A surface that mixes greasy side chains with polar ones makes two demands of a binder: cover the hydrocarbon closely, and offer hydrogen bonds to the polar groups that lose their water. That is the problem posed by this site on a tail assembly chaperone protein. Every structure and effect described here is computed, and none has experimental confirmation.

The target sequence, which may be one domain of the protein: MSNLSAFLHPVTAHEEKEIVISDRFRDEAGNPVPFKIRALTQEENDALIKQSTRRVKVNGQPTEQLDSVDFSRRLVVAATVEPDFKNSELCQAYGVLDPLQVPGKMLFSGEYSKLLQAINDLSGFGGAEDEVKN

The starting design, an 88-residue helical minibinder: DELERLAREFREVQRLFKREGFSKLRDYRKAEKAFRKFEKAFQRGLFGRSPRDSALITQFLFLELMVDINKEEYERRRREERRRRRRR

Structure prediction before any mutation:
């Protein structure tokens, strides 16, 4: 009972973290409003890779290419809980219909980089090759 | 076997980036060479769908994005330093 219960009710399921990405986003009291990010499951990460893989022709040969910019957009939208980049009012405010375009219109390059680093750190991507070789 | 060599090369670039943040142009060139090797390996179908392969793909994509962003900032800082030196 005790060991199985730990796996049924993990302490860090859907781990979330708040981080101030920029002082430009403030509430009515003038306090910086943090972004809230979450860890992705392996299944979610696999889906992002698949969605950002394109089949193209290179010198007439069919090949698969990863689109790293597209991957970053999908990762940011999927891993950011607040703000919700899929929110229609937010998309309208930045003049787009596609949520994937909102982070790049909202954030300066340094802010975008900071958000990506925080998402990577939270999801543990940096240690994945050390886990299992099987 | 080839994926293991690529993973070791990736880890060398990643370690260099984390420890120092790239401060020299040759660091970016080394990283870019590794990224081209990764891209070719992916196009050749060397990556499967295993959790290990998926993790390697994610690590390469993420490092490439961070290095590209950092390179733009590095070049901006170098231009500002040159301007400041000319005024002195």
């Amino acid at each position: 009972m005790s060991n199985l219960s730990a796996f049924l009710h993990p302490v860090t399921a859907h781990e979330e973290k708040e981080i101030v990405i920029s002082d430009r986003f403030r509430d009515e009291a003038g306090n910086p409003v943090p972004f809230k990010i979450r860890a992705l499951t392996q299944e979610e990460n696999d889906a992002l890779i698949k969605q950002s893989t394109r089949r193209v022709k290179v010198n007439g040969q069919p090949t698969e290419q990863l689109d790293s910019v597209d991957f970053s957009r999908r990762l940011v939208v999927a891993a950011t809980v607040e703000p919700d980049f899929k929110n229609s009012e937010l998309c309208q405010a930045y003049g787009v219909l596609d949520p994937l375009q909102v982070p790049g219109k909202m954030l300066f390059s340094g802010e975008y980089s900071k958000l990506l680093q925080a998402i990577n750190d939270l999801s543990g991507f940096g240690g994945a090759e050390d886990e299992v070789k099987n | 076997d080839e994926l293991e060599r690529l993973a070791r090369e990736f880890r060398e670039v990643q370690r260099l980036f984390k420890r120092e943040g790239f401060s020299k142009l040759r660091d970016y060139r080394k990283a870019e060479k590794a990224f081209r090797k990764f891209e070719k390996a992916f196009q050749r179908g060397l990556f499967g769908r295993s959790p290990r392969d998926s993790a390697l793909i994610t690590q390469f994509l993420f490092l490439e994005l961070m290095v590209d962003i950092n390179k733009e900032e590095y070049e901006r800082r170098r231009r500002e330093e040159r301007r400041r030196r000319r005024r002195r």

The binder's second helix lays Phe38 and Phe42 against a target strand that includes Leu66. Its third helix supplies the other contacts, from polar Ser54, Thr58 and Gln59 to hydrophobic Ile57, Leu61, Phe62, Leu65, Met66 and Ile69. Each round makes substitutions in the incumbent, the best design so far, and is judged against it.

## Round 1: T58P

The thing to know about T58P is that it greatly weakens the predicted interaction. The binder's Thr58 hydrogen-bonds to the target's Asn45 and rests against its Phe125, whereas the proline variant has no reliable pose. Proline lacks both a hydroxyl and a backbone NH, so it probably sacrifices that bond and distorts the third helix.

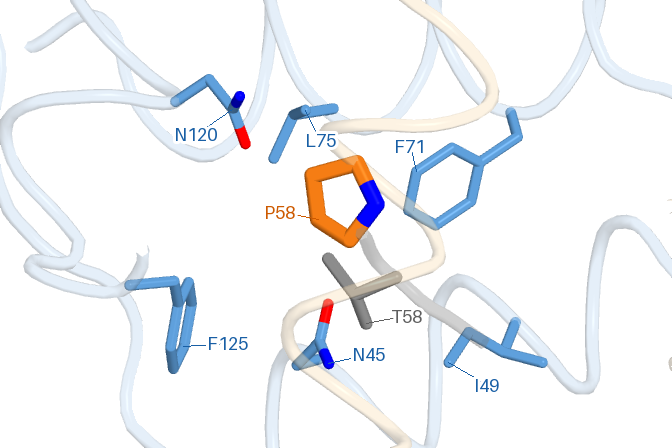
T58P near target Asn45 and Phe125, with the old side chain gray, the new one orange and target residues blue. Each close-up shows one of several predicted models, with close polar atoms joined by dashes; some don't hold up in repeat predictions, and the text doesn't count them.

## Round 2: Q59T/E64R

With Q59T/E64R, the binder is expected to bind much as before. Its Gln59 hydrogen-bonds to the backbone of target Phe125, while the shorter threonine makes no lasting contact. Binder position 64 only grazes target Ser68 with either charge. Neither original side chain looks essential here, and the incumbent stays.

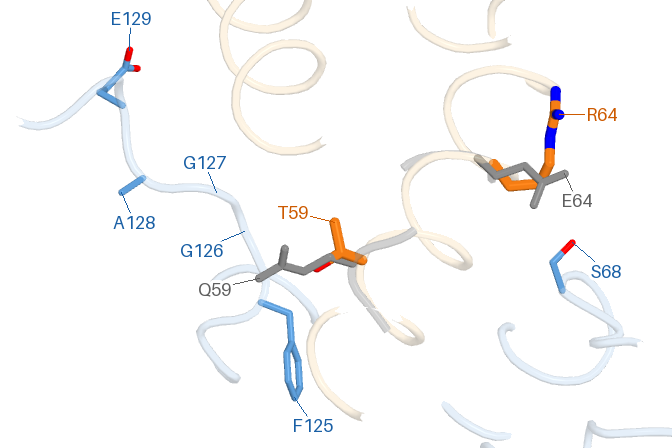
Q59T/E64R with target Ser68 and Phe125 through Glu129.

## Round 3: F42L/L61M

For F42L/L61M, predicted affinity falls sharply. In the incumbent, Phe42 covers target Thr53, Glu64, Gln65 and Leu66, and Leu61 meets target Leu66, Ser68 and Phe71. The variant cannot be placed with confidence. Both substitutions may disturb the packing around Leu66, but their effects cannot be separated.

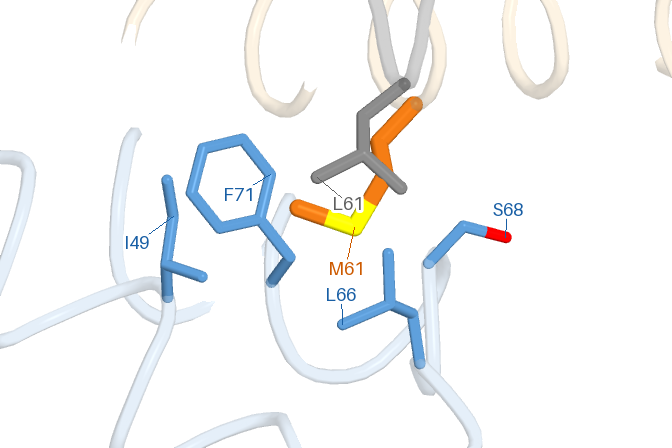
L61M beside target Ile49, Leu66, Ser68 and Phe71.

## Round 4: F10Y

F10Y leaves the predicted interaction essentially alone. Neither ring at this first-helix position keeps contact with the target, so the added hydroxyl appears to have little to offer. The incumbent keeps phenylalanine.

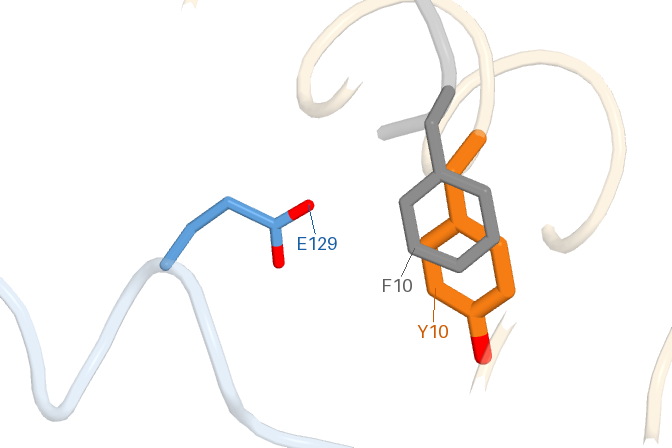
F10Y shown with target Glu129.

## Round 5: F42I

With F42I, the binder is predicted to bind far less avidly. A dependable pose is again missing, and this time the binder's Phe42 is the only residue changed. A compact, branched isoleucine probably cannot replace the broad ring lying across the target strand from Glu64 to Leu66.

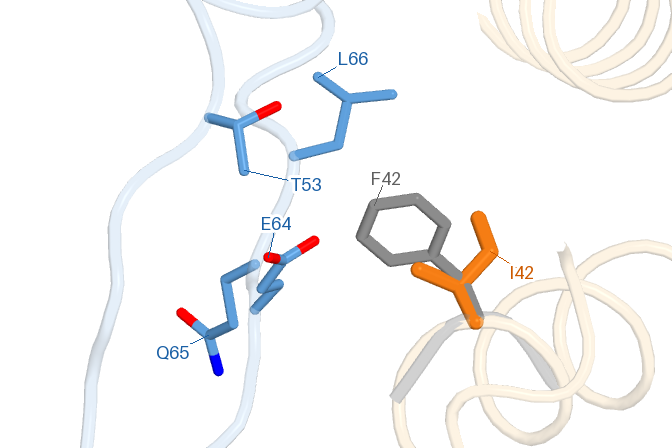
F42I beside target Thr53, Glu64, Gln65 and Leu66.

## Round 6: T58S/F62I

Predicted affinity goes up for T58S/F62I. The binder's Ser58 preserves threonine's hydrogen bond to target Asn45 and its contact with Phe125. At binder position 62, phenylalanine lies against target Leu116, Gln117 and Asn120, while isoleucine keeps Asn120 and engages Phe71 and Leu75.

The smaller side chains may fit this hydrophobic patch better, though neither can take the credit alone. The pair enters the incumbent.

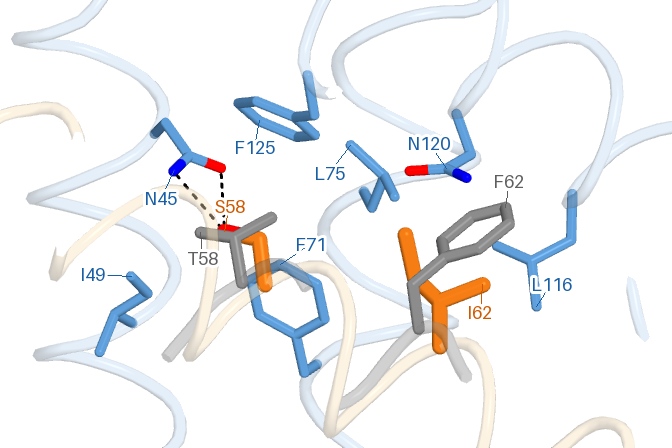
T58S/F62I among target Asn45, Phe71, Leu75, Leu116, Asn120 and Phe125.

## Round 7: F42L/F60K

The thing about F42L/F60K is that it weakens the modelled interaction. The binder's Leu42 still touches target Leu66 but gives up Thr53 and Glu64. Its Lys60 loses the contact that Phe60 makes with the same Leu66. New contacts elsewhere, including a hydrogen bond from binder Gln14 to target Asp121, apparently cannot make up for the missing rings.

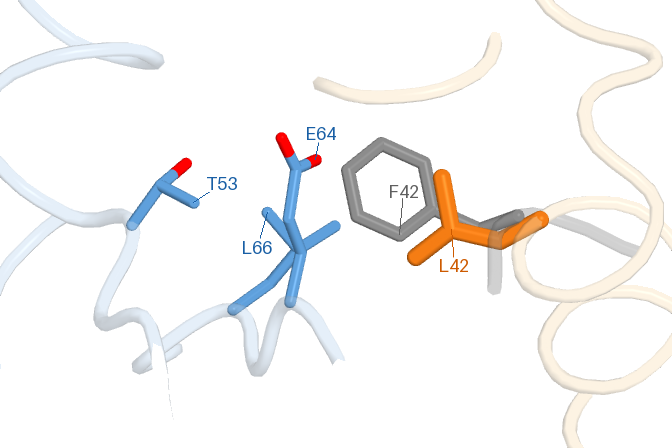
F42L with target Thr53, Glu64 and Leu66.

## Round 8: E39Q

With E39Q, the binder is predicted to bind more avidly. Its Glu39 has no stable partner on the target, but glutamine nestles against target Gln65 and Leu66 and hydrogen-bonds to the Leu66 backbone. Binder Gln43 also gains a bond to the backbone of target Glu64.

A neutral amide can donate hydrogen bonds as well as accept them, and is easier to bury than a carboxylate, which plausibly suits this strand. E39Q is carried forward.

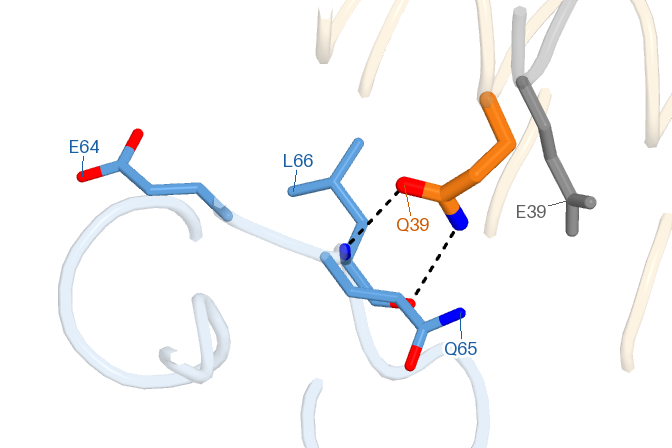
E39Q alongside target Glu64, Gln65 and Leu66.

## Round 9: I57L/E64L/M66T

Computed affinity drops steeply for I57L/E64L/M66T. In the incumbent, Ile57 packs against target Ile49 and Leu66, Glu64 hydrogen-bonds to target Ser68, and Met66 touches target Gln117. The variant finds no convincing pose, so there are no new contacts to show which change hurts.

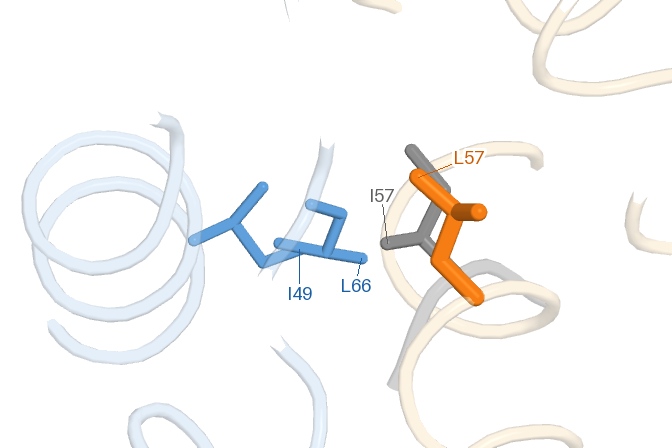
I57L next to target Ile49 and Leu66.

## Round 10: L65V

L65V strengthens the predicted interaction and joins the incumbent. The binder's Leu65 touches target Val69, Ser72, Tyr112 and Leu116, while valine keeps Ser72 and Leu116 and trades the others for Ser68. The shorter side chain may let the helices sit together more comfortably. A salt bridge also appears between binder Arg11 and target Glu129.

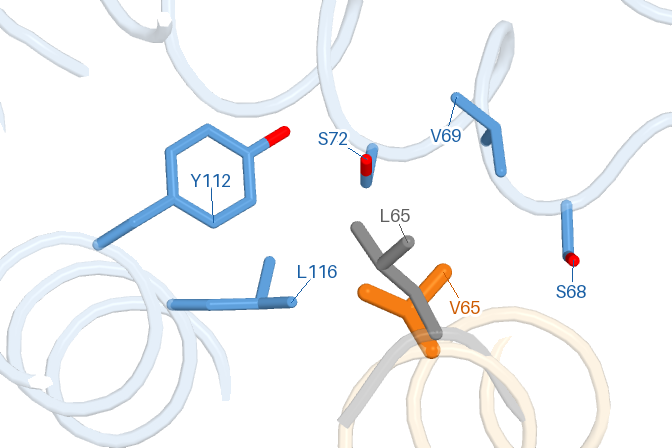
L65V among target Ser68, Val69, Ser72, Tyr112 and Leu116.

## Round 11: S54Y/L61V

With S54Y/L61V, the binder is expected to bind much less avidly. Its Tyr54 retains serine's hydrogen bond to target Asp46 and spreads over Gln42 and Ile49, while its Val61 keeps leucine's partners. However, binder Ser58 loses its bond to target Asn45, and binder Ile57 leaves target Leu66. A bulky ring, a shortened core residue or both may unsettle the helix.

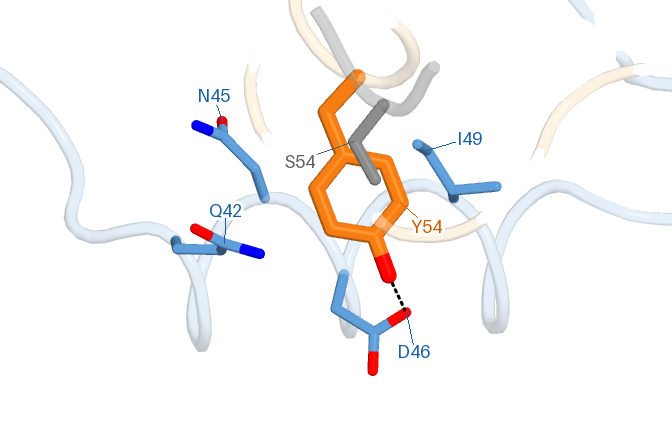
S54Y with target Gln42, Asn45, Asp46 and Ile49.

## Round 12: L61I

For L61I, predicted affinity is down. Isoleucine meets the same target residues as leucine, Leu66, Ser68 and Phe71, but the binder's Gln39 loses its backbone bond to Leu66. Branching closer to the backbone may alter the fit enough to disturb the neighboring helix.

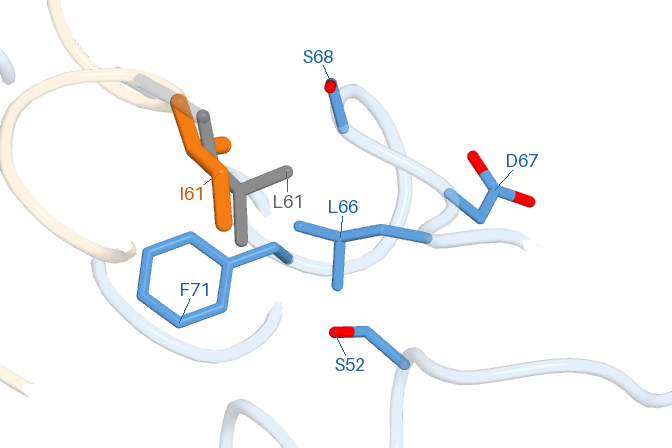
L61I near target Leu66, Ser68 and Phe71.

## Round 13: S54T

The point about S54T is that it leaves the modelled interaction about where it was. The binder's Thr54 keeps the hydrogen bond to target Asp46, adds one to Gln42, and touches Gln42 and Asn45. Either small hydroxyl side chain seems adequate, and the incumbent keeps serine.

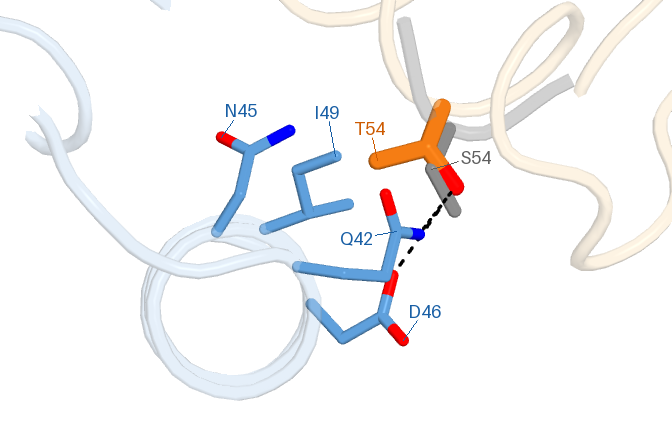
S54T beside target Gln42, Asn45 and Asp46.

## Round 14: I57F/I62M

With I57F/I62M, the binder is expected to bind far less avidly. Its Phe57 contacts target Ile49 and Leu66, as isoleucine does. Its Met62 holds target Leu116, Asn120 and Phe125 but lets go of Phe71 and Leu75. Losing that hydrophobic pair is a plausible cause, although crowding by the new ring could contribute.

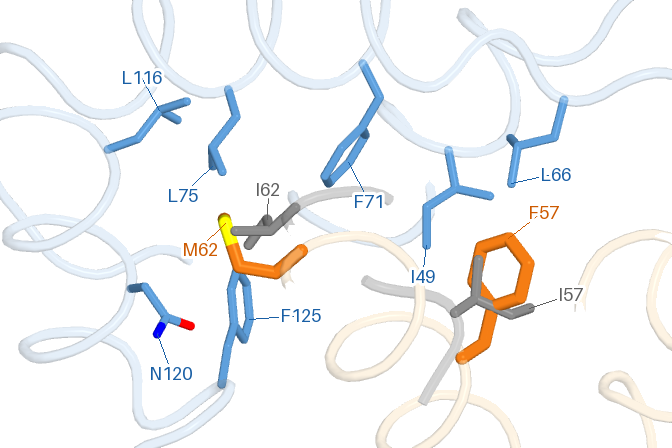
I57F/I62M with target Ile49, Leu66, Phe71, Leu75 and Phe125.

## Round 15: P51V/I57T/Q59R

Predicted affinity falls a long way for P51V/I57T/Q59R. The binder's Val51 loses proline's contact with target Gln42, and its Thr57 keeps target Ile49 but drops Leu66. Its Arg59 abandons target Phe125 and merely brushes Asn120. The whole pose shifts and binder Gln39 loses its backbone bond, leaving no single substitution to blame.

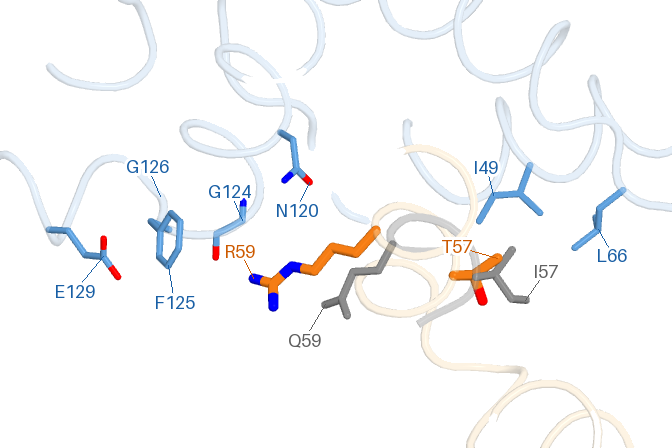
I57T/Q59R with target Ile49, Leu66, Asn120 and Phe125.

## Round 16: L61F

L61F weakens the predicted interaction. The binder's new ring touches target Leu66, Ser68 and Phe71 just as leucine does, so those contacts do not explain the decline. Since isoleucine also fares worse, this spot probably selects for leucine's shape as well as its greasiness.

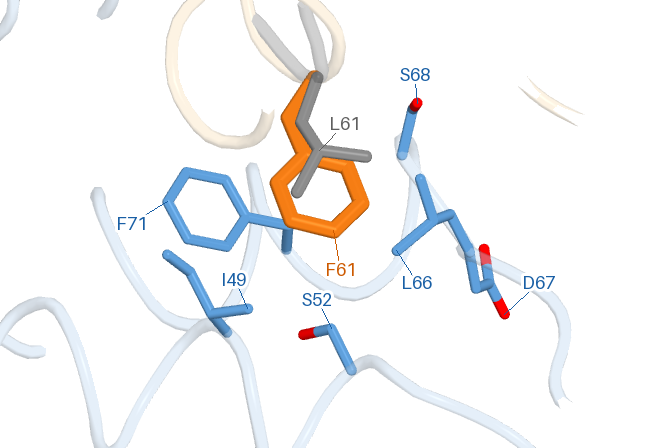
L61F among target Leu66, Ser68 and Phe71.

## Round 17: A7V/A55S/N70A

With A7V/A55S/N70A, the binder is predicted to bind more avidly, and all three substitutions enter the incumbent. Binder positions 7 and 70 have no sustained target contact before or after, and Ser55 adds only a glancing touch on target Phe125. The contacts leave this gain unexplained.

The bridge from binder Arg11 to target Glu129 disappears, as it does in every round since its arrival, whatever the outcome. It seems dispensable.

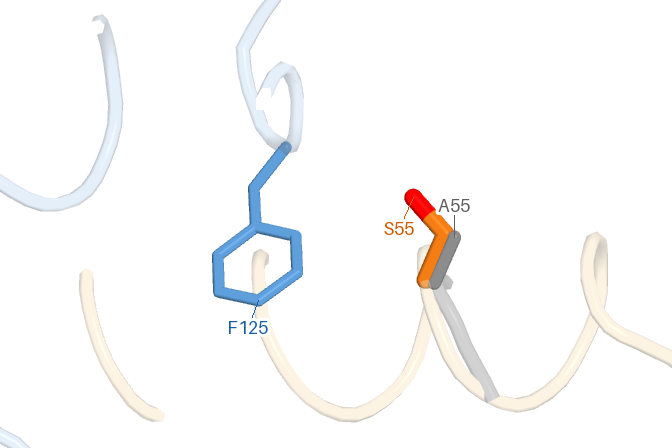
A55S near target Phe125.

## Round 18: E64R

For E64R, predicted affinity is flat. The binder's Glu64 hydrogen-bonds to target Ser68, while arginine simply leans on it, and binder Gln43 loses its bond to the target backbone. As in round 2, this position appears to tolerate either charge. Glutamate stays.

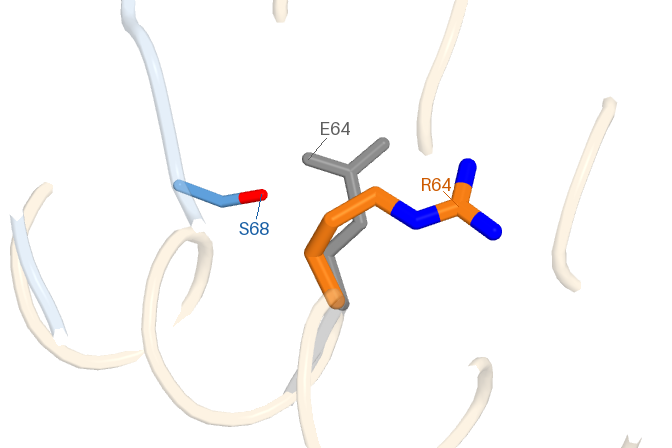
E64R beside target Ser68.

## Round 19: Q14M/F42L/P51L

The thing to know about Q14M/F42L/P51L is that it severely weakens the predicted interaction. Binder position 14 has no steady contact either way, and Leu51 loses only proline's faint touch on target Gln42. Leu42, however, scarcely reaches target Leu66 and leaves Thr53 and Glu64, while binder Gln39 and Gln43 lose strand contacts. Given round 5, the missing ring is the leading suspect.

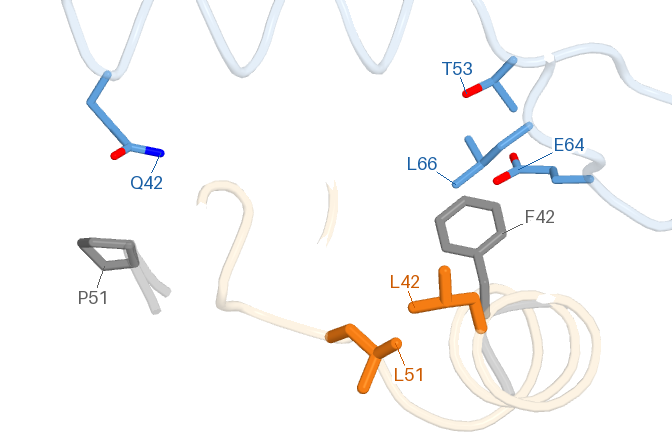
F42L/P51L with target Gln42, Thr53, Glu64 and Leu66.

## What this target wants

The best design is the incumbent from round 17, carrying A7V/E39Q/A55S/T58S/F62I/L65V/N70A. It has a confidently modelled interface and is predicted to bind far better than the start.

Its sequence: DELERLVREFREVQRLFKREGFSKLRDYRKAEKAFRKFQKAFQRGLFGRSPRDSSLISQFLILEVMVDIAKEEYERRRREERRRRRRR

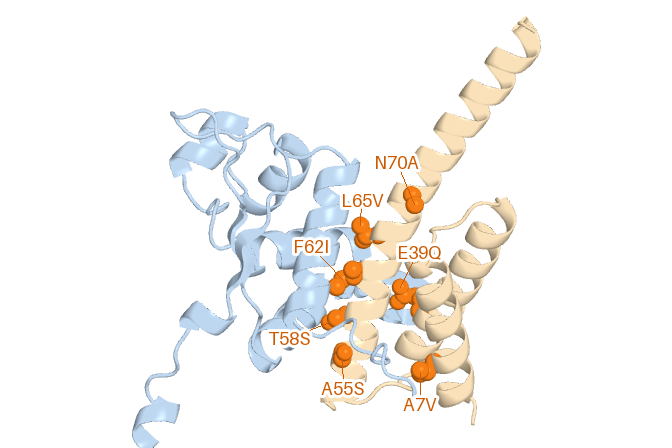
The final complex, with the target pale blue, the binder pale orange and side chains that differ from the start as orange spheres.

The predictions favor close packing around the target's Leu66. On the binder, that means an aromatic ring at 42, leucine at 61 and a neutral glutamine at 39 to bond with the strand backbone. Ile57 and Phe60 complete the cluster, though they are only ever replaced alongside other residues.

Further along the binder's third helix, the predictions favor compact hydrophobic side chains: valine at 65 against target Ser72 and Leu116 and, with less direct evidence, isoleucine at 62 against target Phe71 and Leu75. Small hydroxyl side chains suit binder positions 54 and 58, facing target Asp46 and Asn45. Binder positions 10 and 64 allow some latitude.

The changes to avoid, on these predictions, are proline at binder position 58, an aliphatic replacement for Phe42 and a reshaped Leu61. Extra bulk and extra contacts are no guarantee of a gain at this site, where fit appears to matter more.